Designing a nanobody against a bacterial DUF6809 family protein

The target was a bacterial DUF6809 family protein, or possibly one domain of it: MYDYMQALQEKFFSDDIYAKQRQEIETIRCKLSHTLDKQQRKLLLQLVDAESQLRDDMALDSFIAGFRLACGIGSELGRSNWYS

The starting binder was this nanobody, numbered sequentially rather than by an antibody scheme: QVQLVESGGGLVQAGDSLRLSCAASGRTDDIRYMAWFRQAPGKEREFVAAIWVTLETTYYADSVRGRFTISKDNAKNTVNLRMNSLKSEDTAIYYCAAAPRGRSGRPYYPGAYAYWGQGTQVTVSS

Predicted complex (target, then binder):
Amino acid sequence: MYDYMQALQEKFFSDDIYAKQRQEIETIRCKLSHTLDKQQRKLLLQLVDAESQLRDDMALDSFIAGFRLACGIGSELGRSNWYS
Amino acid sequence: QVQLVESGGGLVQAGDSLRLSCAASGRTDDIRYMAWFRQAPGKEREFVAAIWVTLETTYYADSVRGRFTISKDNAKNTVNLRMNSLKSEDTAIYYCAAAPRGRSGRPYYPGAYAYWGQGTQVTVSS
């Protein structure tokens, strides 16, 4: 189930509608990096990647929750046979 | 801007172990994931393993989980795939791939990866 849901999510989001915002984030990160020392740059990358991982995981969990809700509603509607 | 060079492929017998290496050069600070994919003759390229470089979170295809280990060597800017308990089904060309930051996609999706190596042949006999 979980691996199948990841494949479905990738199919639905194959066109990245947030590409501009992602690039803006990278531009800001790069500008900041030029003012930081080596240890600070490492921490910055860890922060950015940890936030990205959290965001990706939350997006998948929300997609799965929405899919499960929709299946539950569809099952109720099919049992009643009073929707067209 | 990022170049990937694989090494370590070869011919081995079923049950053997093999270690693949992928050396990255260029603007490697752009890289979020490094991964291995493989392609057997007549089949589509499939995900094998990935590592989120800075976080060191690892990802594996179910077919290799428990047998393969992906790891990185920070000193050499390399990612390694140790393949244990090899089977004839593991025979394929193995490709190293790298996914930049600022691109969407989870690690098992080939579309997440902008940079690809030339591939190294792994053949598992008998």

All structures and outcomes below were computed, not measured.

1. Carrying aspartate 29 to glycine, threonine 54 to proline and tyrosine 109 to tryptophan, the binder formed a far weaker predicted interaction than the template, the best design so far and here the starting one. Binder Thr54 had hydrogen-bonded to target Asp49, Tyr109 had rested against target Glu10, and Asp29 had grazed target Leu45. The mutant could not be placed reliably, so its contacts offered no explanation.

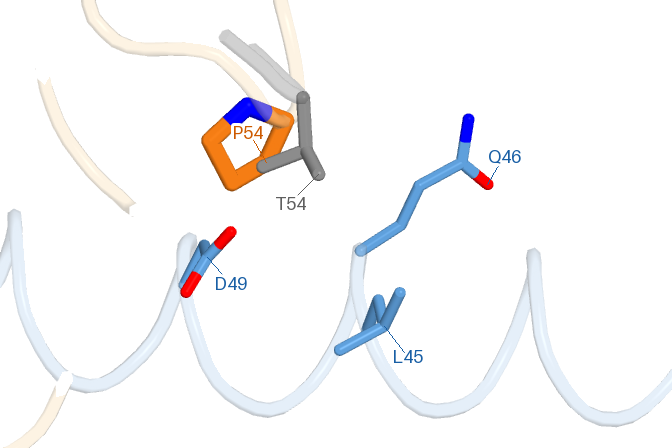
Threonine 54 to proline, overlaid on the template's pose, with the old side chain gray, the new one orange and target Leu45, Gln46 and Asp49 blue. The close-ups each come from a single predicted structure, whose polar contacts are dashed; the description keeps to bonds found in a majority of the models.

2. The predicted affinity conferred by leucine 55 to isoleucine and arginine 106 to tyrosine trailed that of the template. Binder Leu55 had lain against target Asp49, Ala50 and Gln53, while Arg106 had bonded to the backbone of target Asp56 and formed a salt bridge with target Asp57. Tyrosine cannot supply that charge, but the new pose was too uncertain to suggest which mutation mattered.

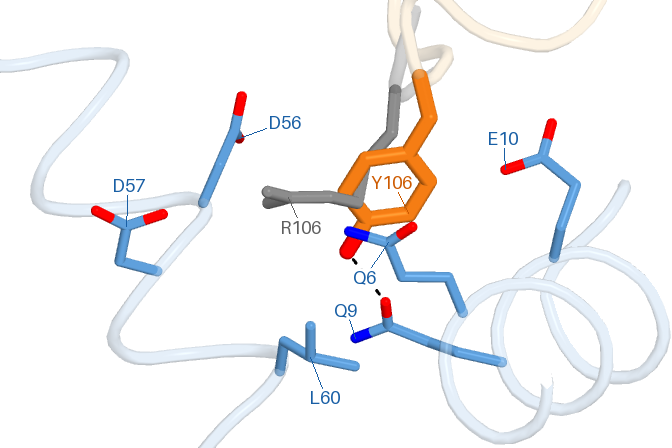
Arginine 106 to tyrosine, near target Glu10, Asp56 and Asp57.

3. With arginine 106 to serine, tyrosine 108 to lysine and tyrosine 109 to asparagine in place, predicted binding was stronger than for the template. In CDR3, the binder's third binding loop, Ser106 gave up arginine's partners to touch target Gln6 and hydrogen-bond to target Glu10 through both side chain and backbone. Lys108 traded tyrosine's contact with target Gln6 for a salt bridge to target Asp3, and Asn109 stayed against Glu10. Together, hydrogen-bond donors and a positive charge probably suited this acidic helix. This mutant became the template.

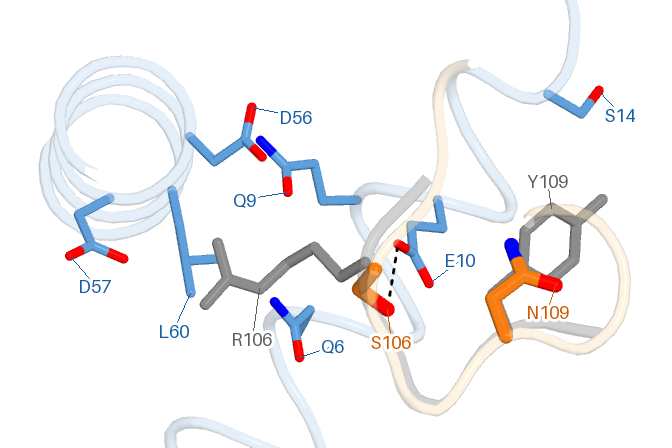
Arginine 106 to serine and tyrosine 109 to asparagine, near target Gln6, Glu10 and Asp57.

4. Here tryptophan 52 to isoleucine kept predicted binding roughly steady. The binder's CDR2 tryptophan had covered target Asp49, Ser52 and Gln53, whereas isoleucine reached only Gln53. Binder Leu55 and Thr57 lost their contacts with target Gln53, but binder Arg32 gained a salt bridge to target Asp56, and binder Thr54 met target Leu45. Gains and losses may have cancelled, and the template was kept.

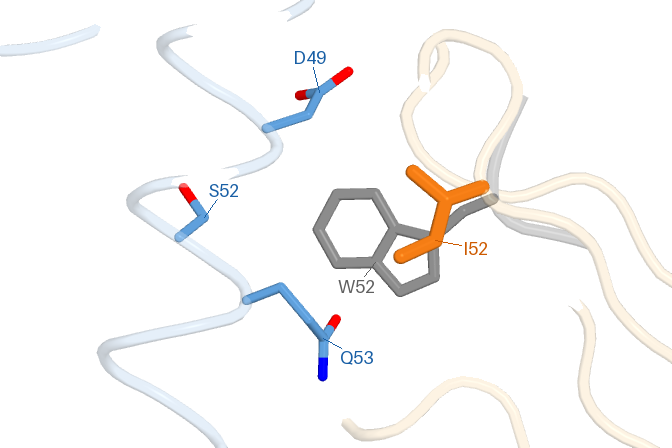
Tryptophan 52 to isoleucine, beside target Asp49, Ser52 and Gln53.

5. Tryptophan 52 to glutamine rendered the binder more potent in predicted binding. Binder Gln52 lay against target Asp49 and hydrogen-bonded to it. In CDR1, binder Arg32 gained a hydrogen bond to target Ser52 and a salt bridge to target Asp56, while binder Leu55 and Thr57 again let go of target Gln53. Isoleucine had also allowed that salt bridge, so the new hydrogen bonds plausibly made the difference. This mutant became the template.

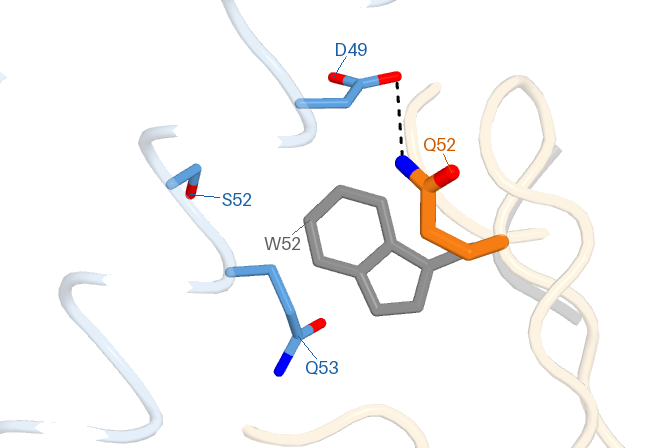
Tryptophan 52 to glutamine, beside target Asp49, Ser52 and Gln53.

6. Carrying leucine 55 to tryptophan, serine 106 to threonine and asparagine 109 to glutamate, the binder formed a far weaker modelled interaction than the template. Binder Trp55 exchanged contact with target Asp49 for target Gln46, and Thr106 lacked serine's backbone bond to target Glu10. Binder Glu109 replaced a hydrogen bond to Glu10 with a nearby negative charge. Repulsion was a likely contributor, though it was not tested alone.

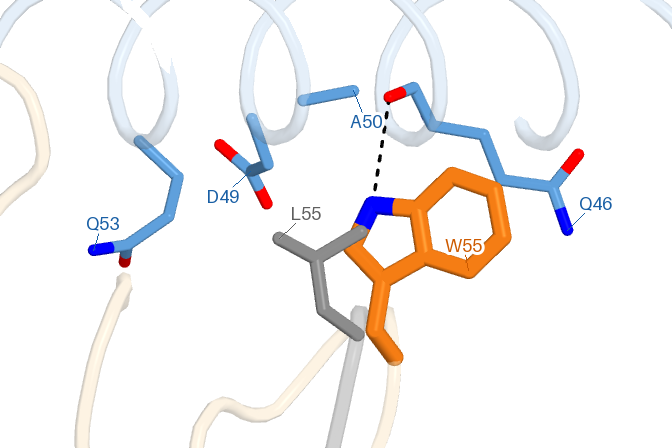
Leucine 55 to tryptophan, near target Gln46, Asp49 and Ala50.

7. The computed affinity conferred by arginine 32 to aspartate fell below the template's. Binder Arg32 had held target Ser52 and Asp56. Aspartate lost both links and sat near target Asp49, another acid. This single mutation suggested that the acidic surface favored a long, positive side chain here.

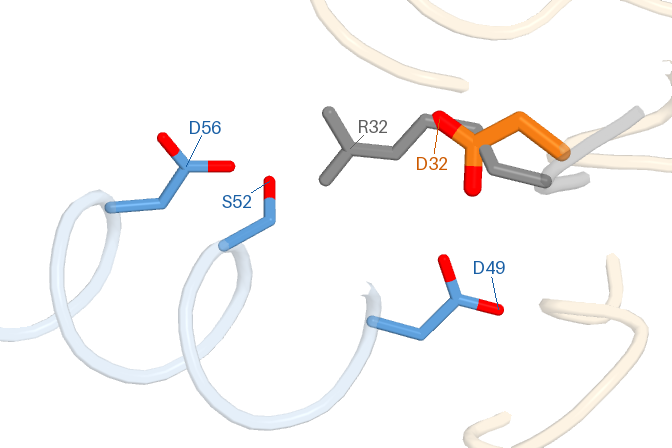
Arginine 32 to aspartate, near target Asp49, Ser52 and Asp56.

8. With threonine 54 to leucine, glycine 102 to arginine and lysine 108 to aspartate in place, predicted binding was much weaker than for the template. Binder Thr54 had fitted against target Leu45, Gln46 and Asp49, Gly102 had skimmed target Arg22 and Glu26, and Lys108 had paired with target Asp3. No dependable pose emerged, so crowding and charge reversal remained only possible causes.

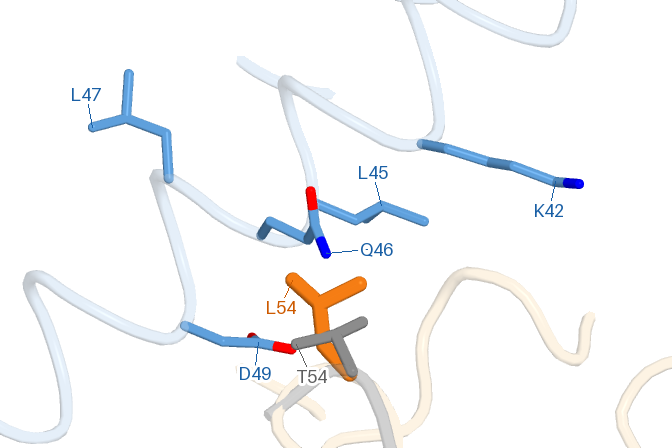
Threonine 54 to leucine, overlaid on the template's pose near target Leu45, Gln46 and Asp49.

9. Here threonine 54 to leucine and leucine 55 to isoleucine sharply lowered predicted binding. Both original CDR2 residues had touched target Asp49, and leucine is bulkier than threonine and lacks its hydroxyl. The loop may have needed a close fit to the helix, but the mutant's placement was too uncertain to show this.

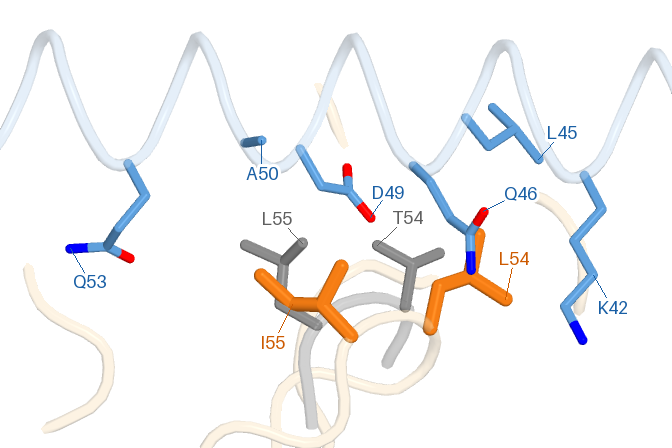
Threonine 54 to leucine and leucine 55 to isoleucine, near target Leu45, Asp49 and Ala50.

10. Threonine 54 to valine, serine 104 to alanine and asparagine 109 to threonine left the binder about as potent as the template in predicted binding. Binder Val54 still nestled against target Leu45, Gln46 and Asp49, and Ala104 touched target Asp16, though each lost a hydrogen bond. Binder Thr109 preserved the bond to target Glu10. Valine resembles threonine in shape, so fit may have mattered more than the hydroxyl at position 54. The template was kept.

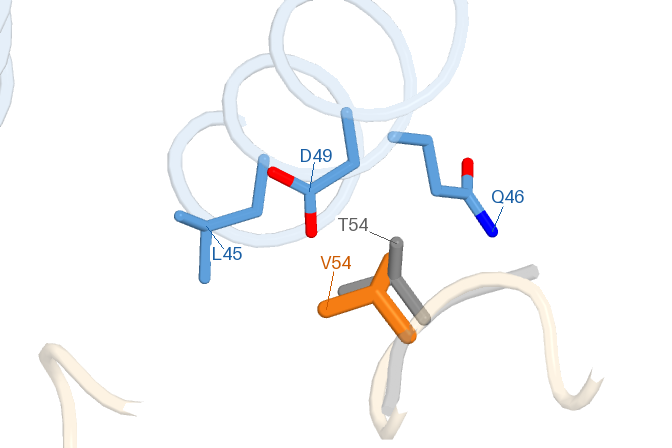
Threonine 54 to valine, beside target Leu45, Gln46 and Asp49.

11. Carrying tyrosine 33 to phenylalanine, leucine 55 to glutamate and arginine 101 to isoleucine, the binder was predicted to interact far more weakly than the template. Binder Tyr33 had only brushed target Gln53, but Leu55 had touched target Asp49 and Arg101 had formed a salt bridge with it. Removing a positive charge and adding a negative one there could have been costly, although no trustworthy pose supported that reading.

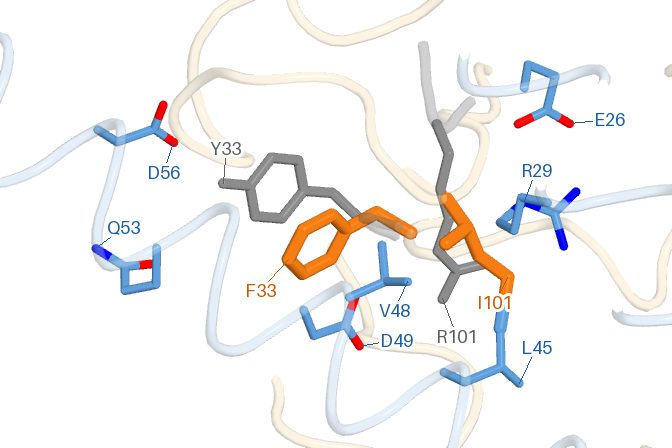
Arginine 101 to isoleucine and tyrosine 33 to phenylalanine, near target Leu45, Asp49 and Gln53.

12. The expected affinity conferred by tyrosine 59 to leucine trailed the template's. Binder Tyr59, in CDR2, had hydrogen-bonded to target Gln53, whereas leucine made no lasting contact, presumably being too short and nonpolar. Binder Tyr33 picked up a bond to Gln53, apparently without making up the loss.

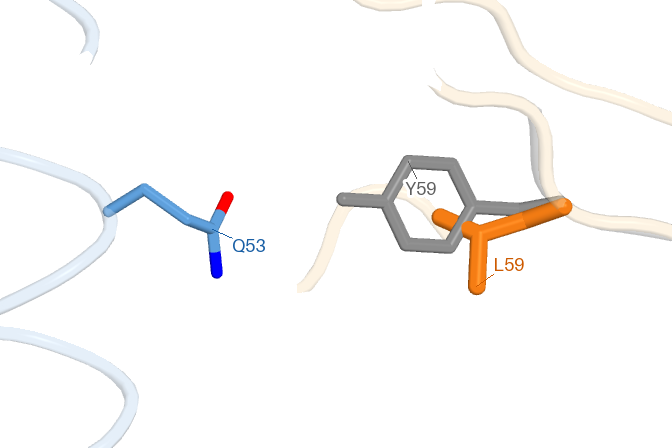
Tyrosine 59 to leucine, with target Gln53.

13. With serine 104 to glycine and serine 106 to aspartate in place, modelled binding was weaker than for the template. Binder Gly104 lost the hydrogen bond to target Asp16. Binder Asp106 kept the backbone bond to target Glu10 but swapped the side-chain bond for a like charge. Since the Asp16 bond had seemed dispensable in mutant 10, repulsion was the likelier cause, though glycine's flexibility may have contributed.

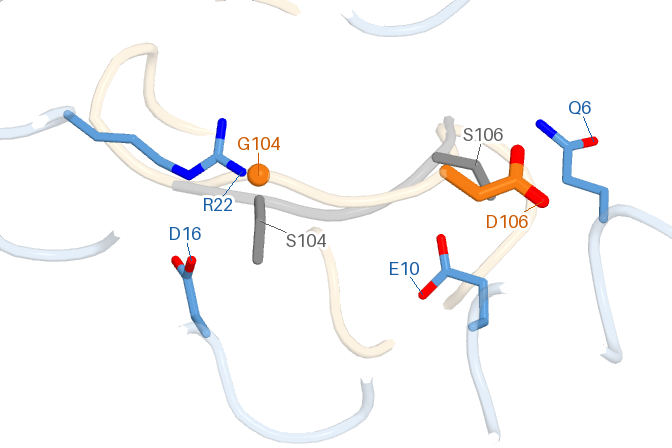
Serine 106 to aspartate and serine 104 to glycine, near target Gln6, Glu10 and Asp16.

14. Here arginine 32 to glutamine, arginine 101 to phenylalanine and glycine 102 to lysine greatly lowered computed binding. The two binder arginines had formed salt bridges with target Asp56 and Asp49, respectively, while Gly102 had made little contact. Losing both bridges was a plausible cause, but the mutant had no reliable pose to inspect.

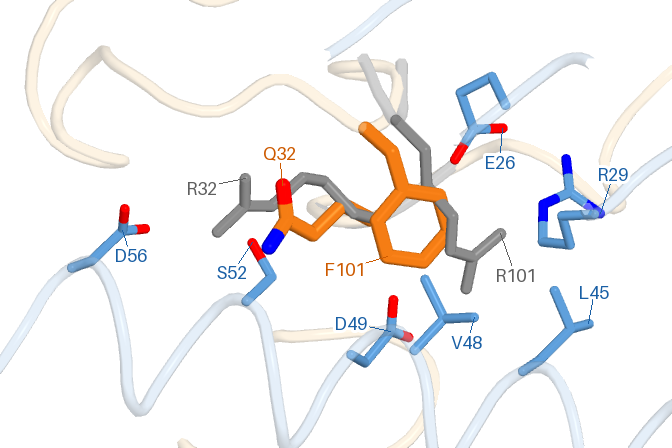
Arginine 101 to phenylalanine and arginine 32 to glutamine, overlaid on the template's pose near target Asp49, Ser52 and Asp56.

15. Arginine 101 to tyrosine and asparagine 109 to histidine rendered the binder far less potent in predicted binding. Binder Tyr101 lay against target Leu45, Val48 and Asp49, with a hydrogen bond to Asp49 replacing the salt bridge. Binder Arg32 switched from target Asp56 to Asp49, and His109 lost hold of target Glu10. Aromatic contact apparently could not offset these combined polar losses.

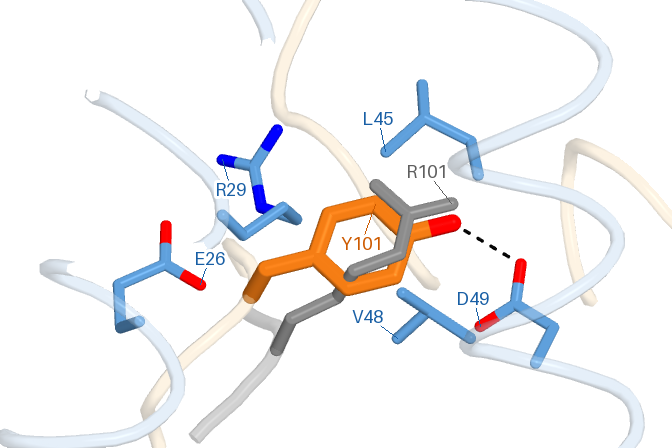
Arginine 101 to tyrosine, near target Leu45, Val48 and Asp49.

16. Carrying aspartate 30 to serine and glycine 102 to glutamine, the binder formed a stronger predicted interaction than the template. Binder Asp30, in CDR1, had paired with target Arg29 but also sat near the negative target Glu26. Serine scarcely met either, and binder Asp29 took over the salt bridge, adding a backbone hydrogen bond. Binder Gln102 reached target Arg22. Relieved repulsion and the new contacts perhaps outweighed two costs: binder Arg27 approached the positive target Arg29, and binder Arg101 drew away from target Glu26 and Leu45. This mutant became the template.

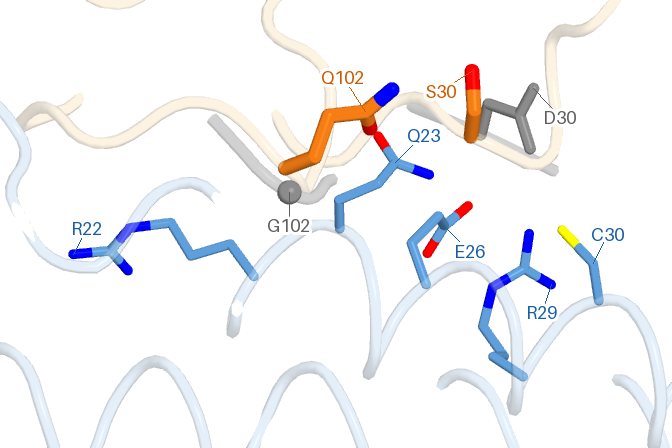
Glycine 102 to glutamine and aspartate 30 to serine, near target Arg22, Glu26 and Arg29.

17. The predicted affinity conferred by leucine 55 to methionine, serine 104 to asparagine and asparagine 109 to phenylalanine fell short of the template's. Binder Met55 added contact with target Gln53, and Asn104 hydrogen-bonded to target Arg22 instead of Asp16. Binder Phe109 touched target Ala7 and Glu10, but the side-chain hydrogen bonds to Glu10 from binder positions 106 and 109 disappeared. Those bonds may have been worth more than the added surface.

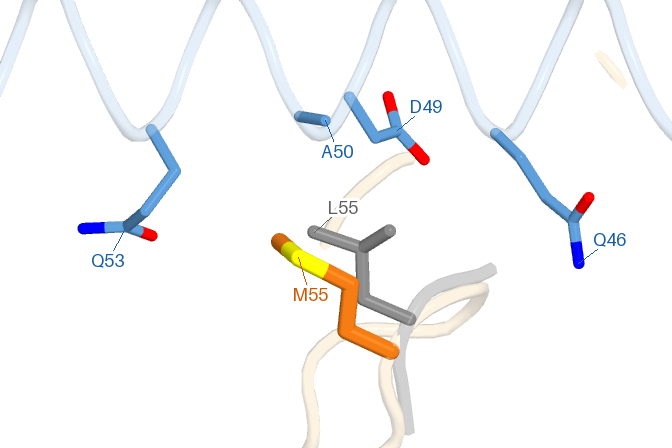
Leucine 55 to methionine, near target Asp49, Ala50 and Gln53.

18. With serine 104 to aspartate in place, predicted binding was far weaker than for the template. Binder Ser104 had hydrogen-bonded to target Asp16 and touched target Arg22. Aspartate found no steady partner, and the binder adopted a different pose. Alanine had been tolerated in mutant 10, so repulsion from Asp16 seemed a better explanation than the lost bond alone.

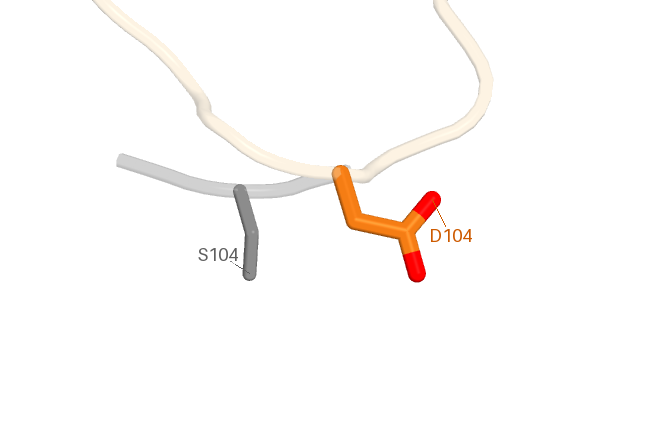
Serine 104 to aspartate, with the template overlaid on the mutant's pose and no target residue near enough to draw.

The best design was mutant 16, predicted to bind far better than the start, with moderate confidence in its modelled interface. It combined the mutations of mutants 3, 5 and 16, giving binder Ser30, Gln52, Gln102, Ser106, Lys108 and Asn109.

Its sequence was: QVQLVESGGGLVQAGDSLRLSCAASGRTDSIRYMAWFRQAPGKEREFVAAIQVTLETTYYADSVRGRFTISKDNAKNTVNLRMNSLKSEDTAIYYCAAAPRQRSGSPKNPGAYAYWGQGTQVTVSS

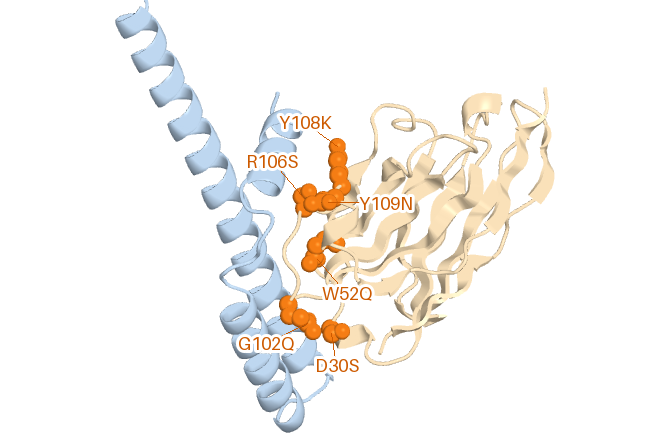
The final complex, with the target pale blue, the binder pale orange and side chains that differ from the start as orange spheres.

The predictions favored a binder that met this target's acids with positive charges and hydrogen-bond donors. Around target Asp49, that meant glutamine at binder position 52, arginine at 101, a compact threonine or valine at 54, and the original leucine at 55. Arginine at binder position 32 served target Ser52 and Asp56, and tyrosine was preferred to leucine at 59. Toward target Asp3, Glu10 and Asp16, the favored binder had lysine at 108, serine at 106, asparagine or threonine at 109, and a small neutral residue such as serine at 104. Near the mixed charges of target Arg22, Glu26 and Arg29, binder Ser30 and Gln102 were favored as a pair.

The predictions disfavored acidic side chains at binder positions 32 and 104. Less certainly, because these mutations came in groups, they also disfavored acids at 55, 106, 108 and 109, proline or leucine at 54, aromatic rings at 109, and the loss of Arg101. Overall, they favored keeping polar links to the target's acids over trading them for bulkier contact.